Binder mutations against a CopG family transcriptional regulator

The target is a CopG family transcriptional regulator from Gammaproteobacteria.

Target sequence: MVAGFGALFSVVAQANQPVEVTMHKDPFCGCCTEYAHYLEENGYKVTLIDHYNMLPVKQKLGTHKAASCHTLEIENYVVEGHVPVAAIERMLKEQPDIKGIALPGMPINSPGMGPEQKGSLRVLKLDHSSNPSGLYMHL

Starting minibinder: QTLSEKLKGSEEFKKAVLYHYRNIMMMKEMGLLTLEIVEFFAKNLGKYFGIKVTRKNAKKIYKLAKEDEEFSEEDFRQLMLEIADN

In silico complex, binder last:
Amino acid sequence: MVAGFGALFSVVAQANQPVEVTMHKDPFCGCCTEYAHYLEENGYKVTLIDHYNMLPVKQKLGTHKAASCHTLEIENYVVEGHVPVAAIERMLKEQPDIKGIALPGMPINSPGMGPEQKGSLRVLKLDHSSNPSGLYMHL
Amino acid sequence: QTLSEKLKGSEEFKKAVLYHYRNIMMMKEMGLLTLEIVEFFAKNLGKYFGIKVTRKNAKKIYKLAKEDEEFSEEDFRQLMLEIADN
Repeated sequence: MVAGFGALFSVVAQANQPVEVTMHKDPFCGCCTEYAHYLEENGYKVTLIDHYNMLPVKQKLGTHKAASCHTLEIENYVVEGHVPVAAIERMLKEQPDIKGIALPGMPINSPGMGPEQKGSLRVLKLDHSSNPSGLYMHL
Repeated sequence: QTLSEKLKGSEEFKKAVLYHYRNIMMMKEMGLLTLEIVEFFAKNLGKYFGIKVTRKNAKKIYKLAKEDEEFSEEDFRQLMLEIADN
């Protein structure tokens, strides 16, 4: 009996899915849209949720103390602002015991804002009390 | 009808102005407001509504946002409408 053919097709059908990201943004945020494209170019599946007032969203998700124009939810983490994928990938690989990571404000040389400049970005940790708790990665 | 007359009654414009104003003020409160950031937000707002925002326009907005404690959302809205007519 050749049961192996069915199993091989099932394994192919269960190939890895792209990592899903939920982005919370204002509908008029152009840099958020550009950052979403940057994430998609780097293999993420982005779902956009529009809010006319981002502050309650940031307070609920715990990103308001290091705020930027958008807030991401990815796996069990939050990501605030225009964080380069290298920092996100490190966080997802290492699985640190933190709430998430943040790049406060909108640095001109961050993804979705302008061309990268090495050493210009300081990505911070957010602890489980939603406080910035030091440098996560310097890009 | 001028561009500013079309925009005065636009709920979409009002909402977009509020968003951009809030981000400018957020950056100010964080101590991160720069001319480049103001120029970025003002030009993006203008792009959505056909307002051509110059660096000279951005310098005026930046000075008001940085130095005028009473610079309001309505002040920002009126300034953008003035720019739309030029």

Nothing here is measured in a lab: every structure and outcome is a computed prediction.

In the starting design, our first reference, binder F40 rests against target C31 and M113. Is the F40I mutant predicted to outperform it at binding? No, they perform alike. Isoleucine only grazes target I108 and M113, which suggests the ring is dispensable.

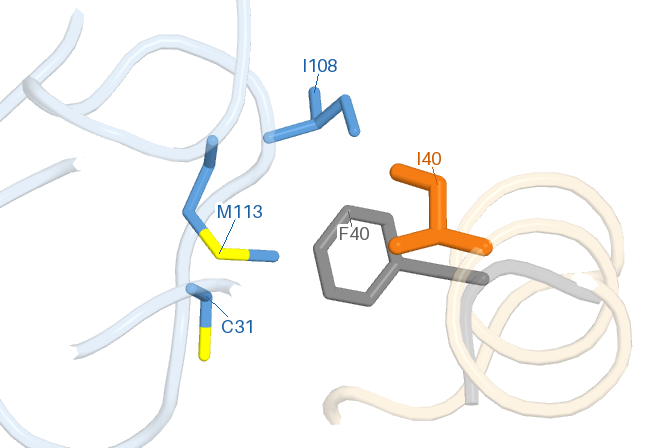
F40I beside target C31, I108 and M113, with the old side chain gray, the new one orange and target residues blue. Dashes in these pictures mark polar contacts in a single prediction; only those that persist from model to model count as bonds in the text.

If F40Y added a hydroxyl to that same ring, would predicted binding suffer? No, it would hold steady. Tyrosine keeps both contacts and hydrogen-bonds to the target's C31 backbone, while binder N44 bonds to the target's F28 backbone. The extra bonds bring no evident benefit, and F40 stays.

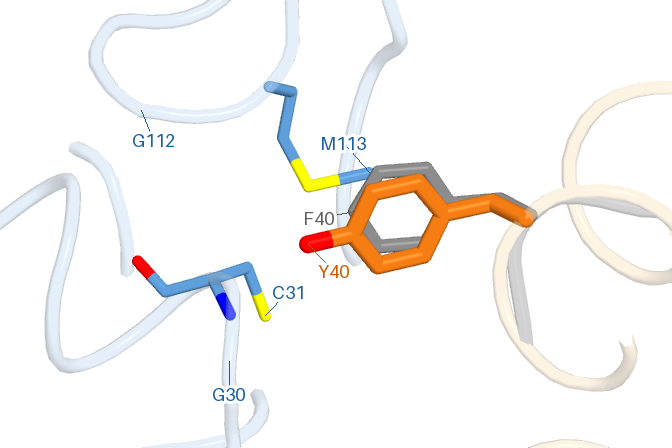
F40Y with target G30, C31, G112 and M113.

Binder F49, in helix 3, just brushes target F28. Is modelled binding tighter, looser or the same with F49M? The same. Methionine makes no lasting target contact, and there is probably little here to lose.

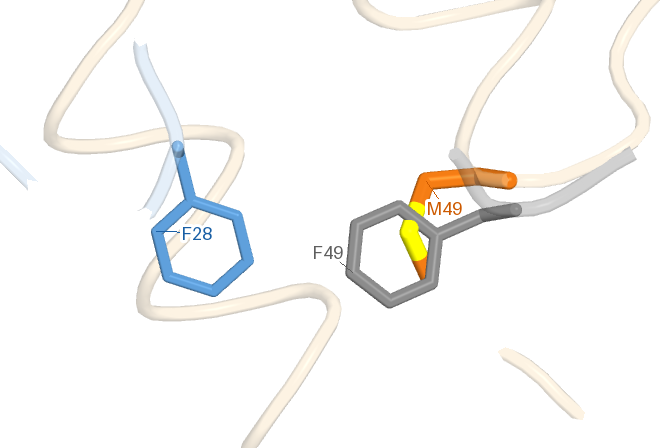
F49M near target F28.

Binder N23, in helix 2, scarcely reaches target C69 and M106. If we introduce N23M, should we expect improvement? Yes, a large one, and this mutant becomes the reference. Methionine packs against both residues, and binder N44 gains a hydrogen bond to the target's F28 backbone. A longer, nonpolar chain likely suits these two sulfur-containing neighbours better than a short polar amide.

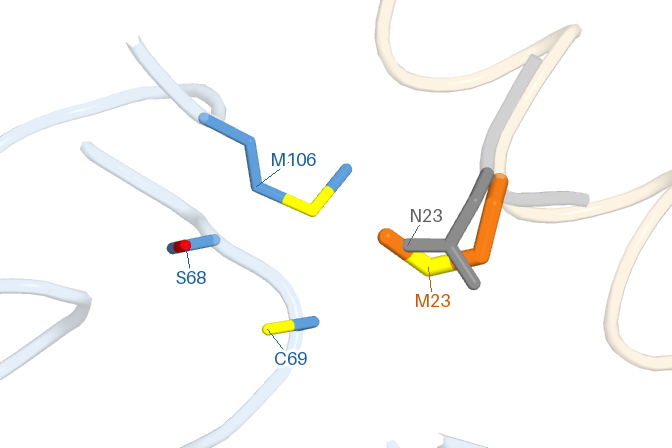
N23M with target S68, C69 and M106.

Binder N44, in helix 3, now bonds to the target's F28 backbone. Is N44E predicted to be a help, a hindrance or neither? A help, and it is carried forward. Glutamate lies against target G30 and hydrogen-bonds to the backbone of G30 and C31. Its carboxylate plausibly suits backbone NH groups exposed where this target helix begins.

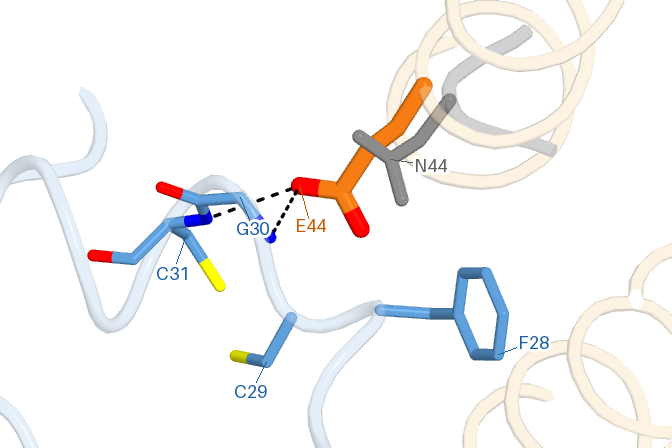
N44E beside target F28, C29, G30 and C31.

Binder R22, in helix 2, lightly touches target Y52 and N53. Is predicted binding lower or higher after R22L? Lower, so arginine stays. Leucine holds no steady contact with the target. Arginine's reach or charge may matter, though such faint contacts hardly explain the decline.

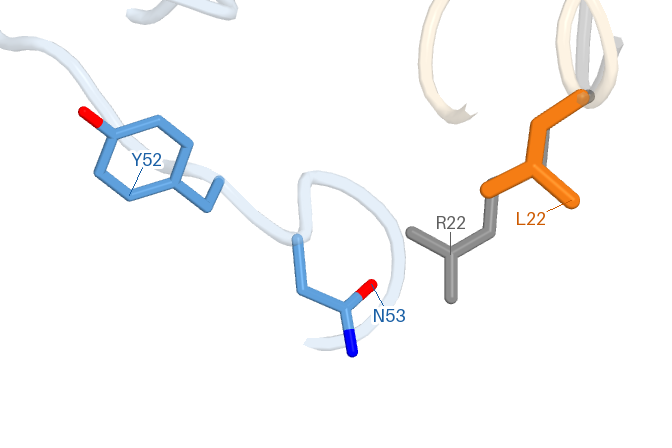
R22L near target Y52 and N53.

Binder E12, in helix 2, leans on target F28. Does the E12W mutant outperform the reference in predicted binding? No, it underperforms and is dropped. Tryptophan also lies against F28, so the contacts leave the loss unexplained.

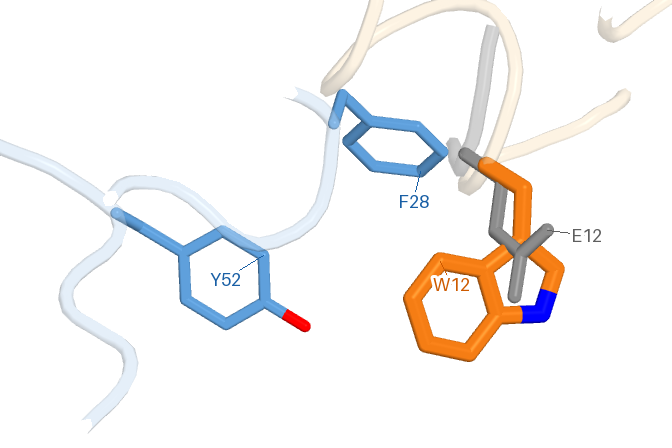
E12W with target F28 and Y52.

In binder helix 3, F40 meets target C31 and M113, and F41 meets target M106. If F40N and F41H were made together, would predicted binding suffer? Yes, severely, and neither is kept. H41 still contacts M106, but N40 only skims target I108 and M113. Binder L32 gains target P104, while binder H20 loses target F28. Polar side chains probably fit this greasy patch poorly, although neither mutation can be blamed alone.

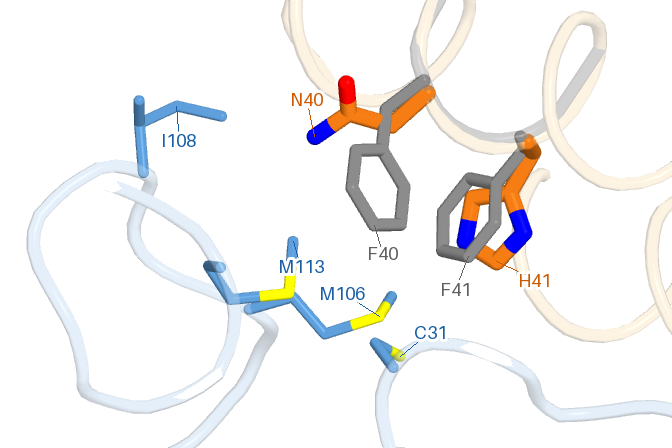
F40N and F41H with target C31, M106, I108 and M113.

F40V shrinks the binder side chain that covers target C31 and M113. Is computed binding tighter, looser or the same? The same, and the reference stands. Like isoleucine, valine barely reaches target I108 and M113, again suggesting that a smaller nonpolar residue is enough.

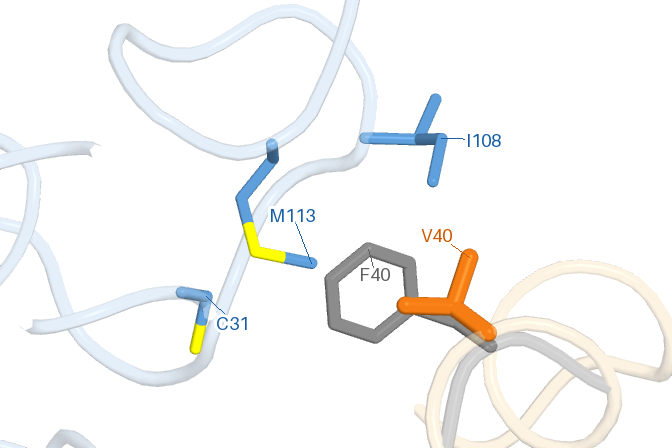
F40V beside target C31, I108 and M113.

Binder E44 touches target G30 and bonds to the G30 and C31 backbone. Should we expect E44W to improve the binder? No, expect no meaningful change, so E44 remains. Tryptophan gives up the hydrogen bonds but rests on G30, where its broad ring may compensate.

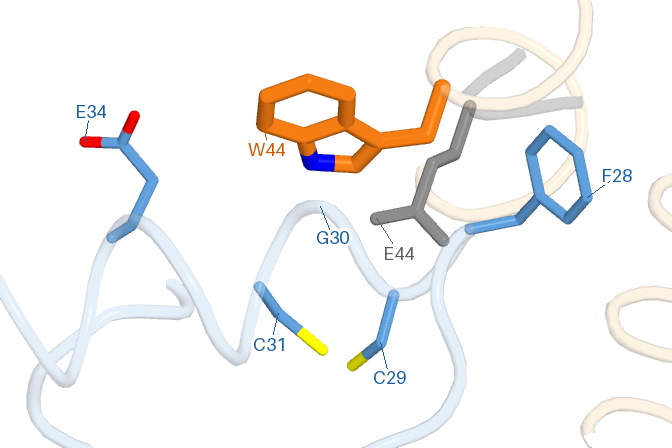
E44W with target F28, C29, G30, C31 and E34.

Binder M30, in helix 2, contacts target P104, and binder Y48, in helix 3, contacts target F28. Are M30L and Y48Q together a predicted help or hindrance? Neither, really. Leucine only brushes target A67 and G105, while glutamine hydrogen-bonds to the F28 backbone. That bond may offset the lost packing, but the two effects cannot be separated.

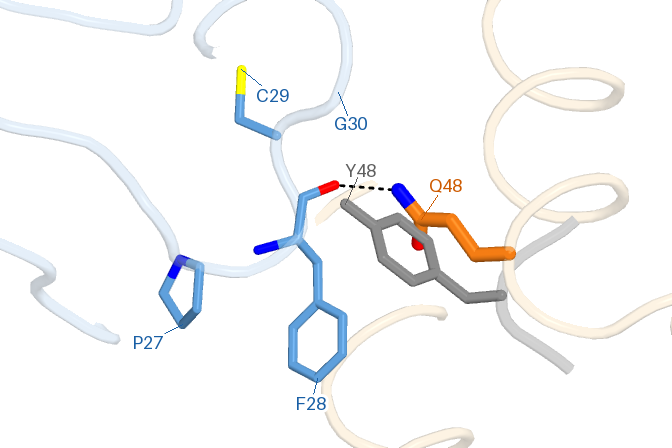
Y48Q beside target P27, F28, C29 and G30.

Binder H20, in helix 2, sits against target F28. Is modelled binding lower or higher after H20F? Essentially the same, and H20 stays. Phenylalanine keeps that contact. Binder F40 gains target M106 as binder M27 loses it, binder M30 leaves target P104, and binder E44 loses its bond to target G30. These shifts have no clear net effect.

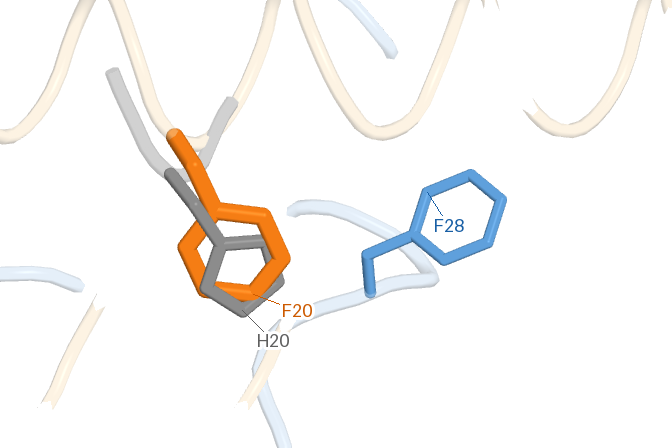
H20F next to target F28.

M30K and Y48F revisit the binder residues touching target P104 and F28, respectively. Is this double mutant predicted to outperform the reference? No, they perform alike, and neither mutation is kept. Lysine settles against target G105, and phenylalanine against target F28 and G30. Both positions appear tolerant, at least in the pairs tried.

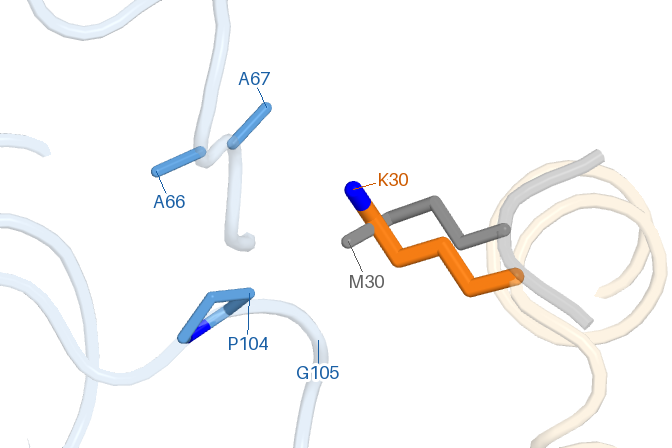
M30K with target A66, A67, P104 and G105.

If E44H replaced the binder glutamate bonded to the target's G30 and C31 backbone, would predicted binding suffer? Yes, greatly, so glutamate stays. Histidine makes neither bond and hardly touches G30. It seems to lose glutamate's anchoring without supplying tryptophan's packing.

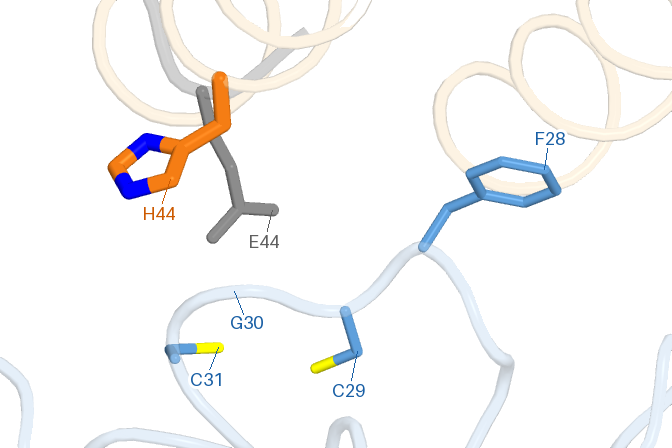
E44H beside target F28, C29, G30 and C31.

In binder helix 3, E36 grazes target I108, while E44 bonds to target G30 and C31. With E36L and E44F together, is computed binding tighter, looser or the same? Looser, and the pair is dropped. Leucine has no stable target contact, phenylalanine rests on G30 without the bonds, and binder H20 loses target F28. The missing hydrogen bonds are a plausible cause.

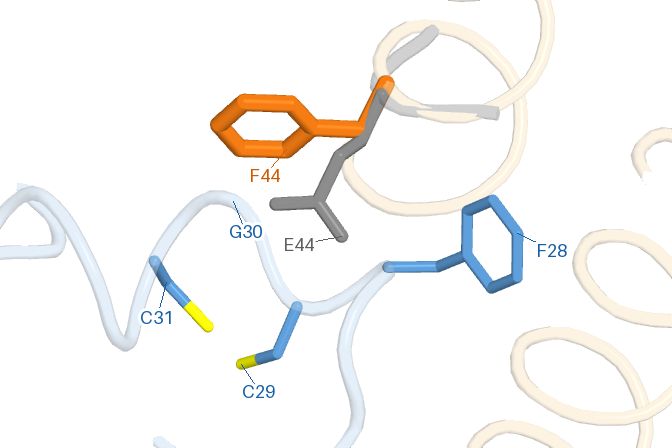
E44F with target F28, C29, G30 and C31.

If we introduce E36L alone, replacing the glutamate that grazes target I108, should we expect improvement? No, expect little change, and the reference stands. Leucine packs against I108 this time, to no clear benefit. This points to E44F in the previous decline, perhaps because its ring is too small to compensate as tryptophan's might.

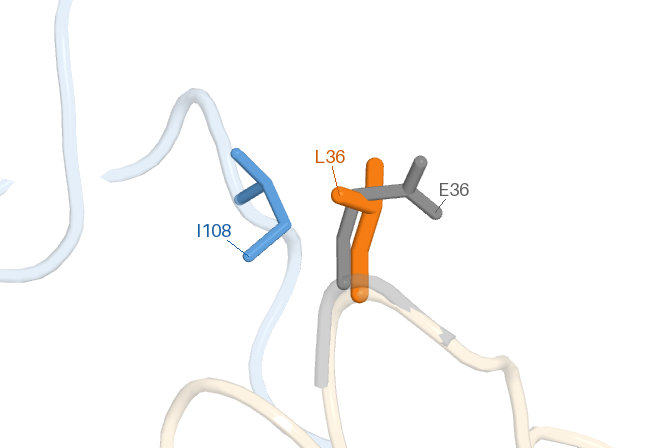
E36L near target I108.

Binder E36 has only that faint contact with target I108, and binder F41 lies against target M106. Are E36W and F41L together predicted to be a help, a hindrance or neither? A help, giving a new reference. Tryptophan spans target I108 and M113, while leucine maintains contact with M106. Wider coverage of this nonpolar patch may explain the gain, but neither mutation is tested alone.

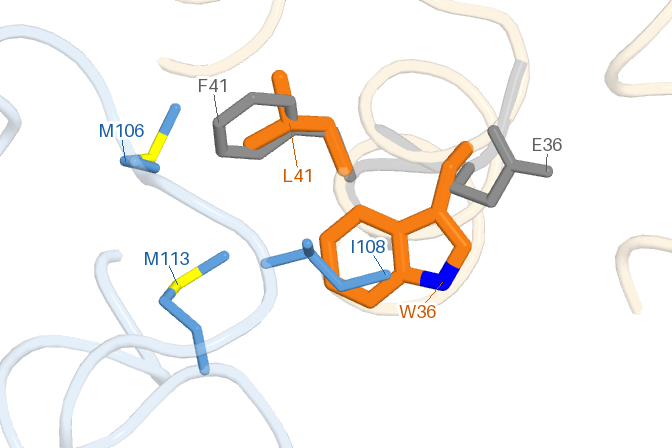
E36W and F41L with target M106, I108 and M113.

The best design overall carries N23M, E36W, F41L and N44E. It is predicted to bind far better than the start, with a confidently modelled interface.

Final sequence: QTLSEKLKGSEEFKKAVLYHYRMIMMMKEMGLLTLWIVEFLAKELGKYFGIKVTRKNAKKIYKLAKEDEEFSEEDFRQLMLEIADN

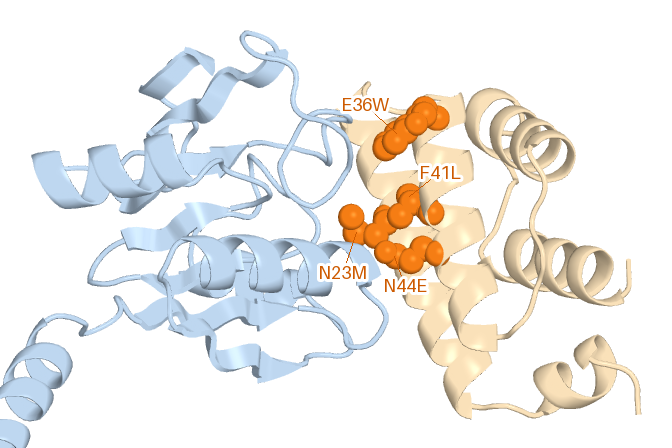
The whole final complex, with the target pale blue, the binder pale orange and side chains that differ from the start as orange spheres.

What does this target want from a binder? The predictions favor nonpolar side chains over target C69, M106, I108 and M113. Methionine at binder position 23 gives the clearest gain, and W36 with L41 helps as a pair, alongside the contacts of M27, I37 and F40. Position 40 also accepts isoleucine, valine or tyrosine. At binder position 44, the predictions favor glutamate bonded to the target's G30 and C31 backbone, with tryptophan about equal.

Target F28 forms another hub, surrounded by binder E12, K15, A16, Y19, H20 and Y48, while binder M26 and M30 cover target loops at A67, S68 and P104. None of the replacements tried among these residues improves predicted binding. The changes to avoid, by these predictions, are histidine and probably phenylalanine at binder position 44, the polar pair N40 and H41, tryptophan at 12 and leucine at 22.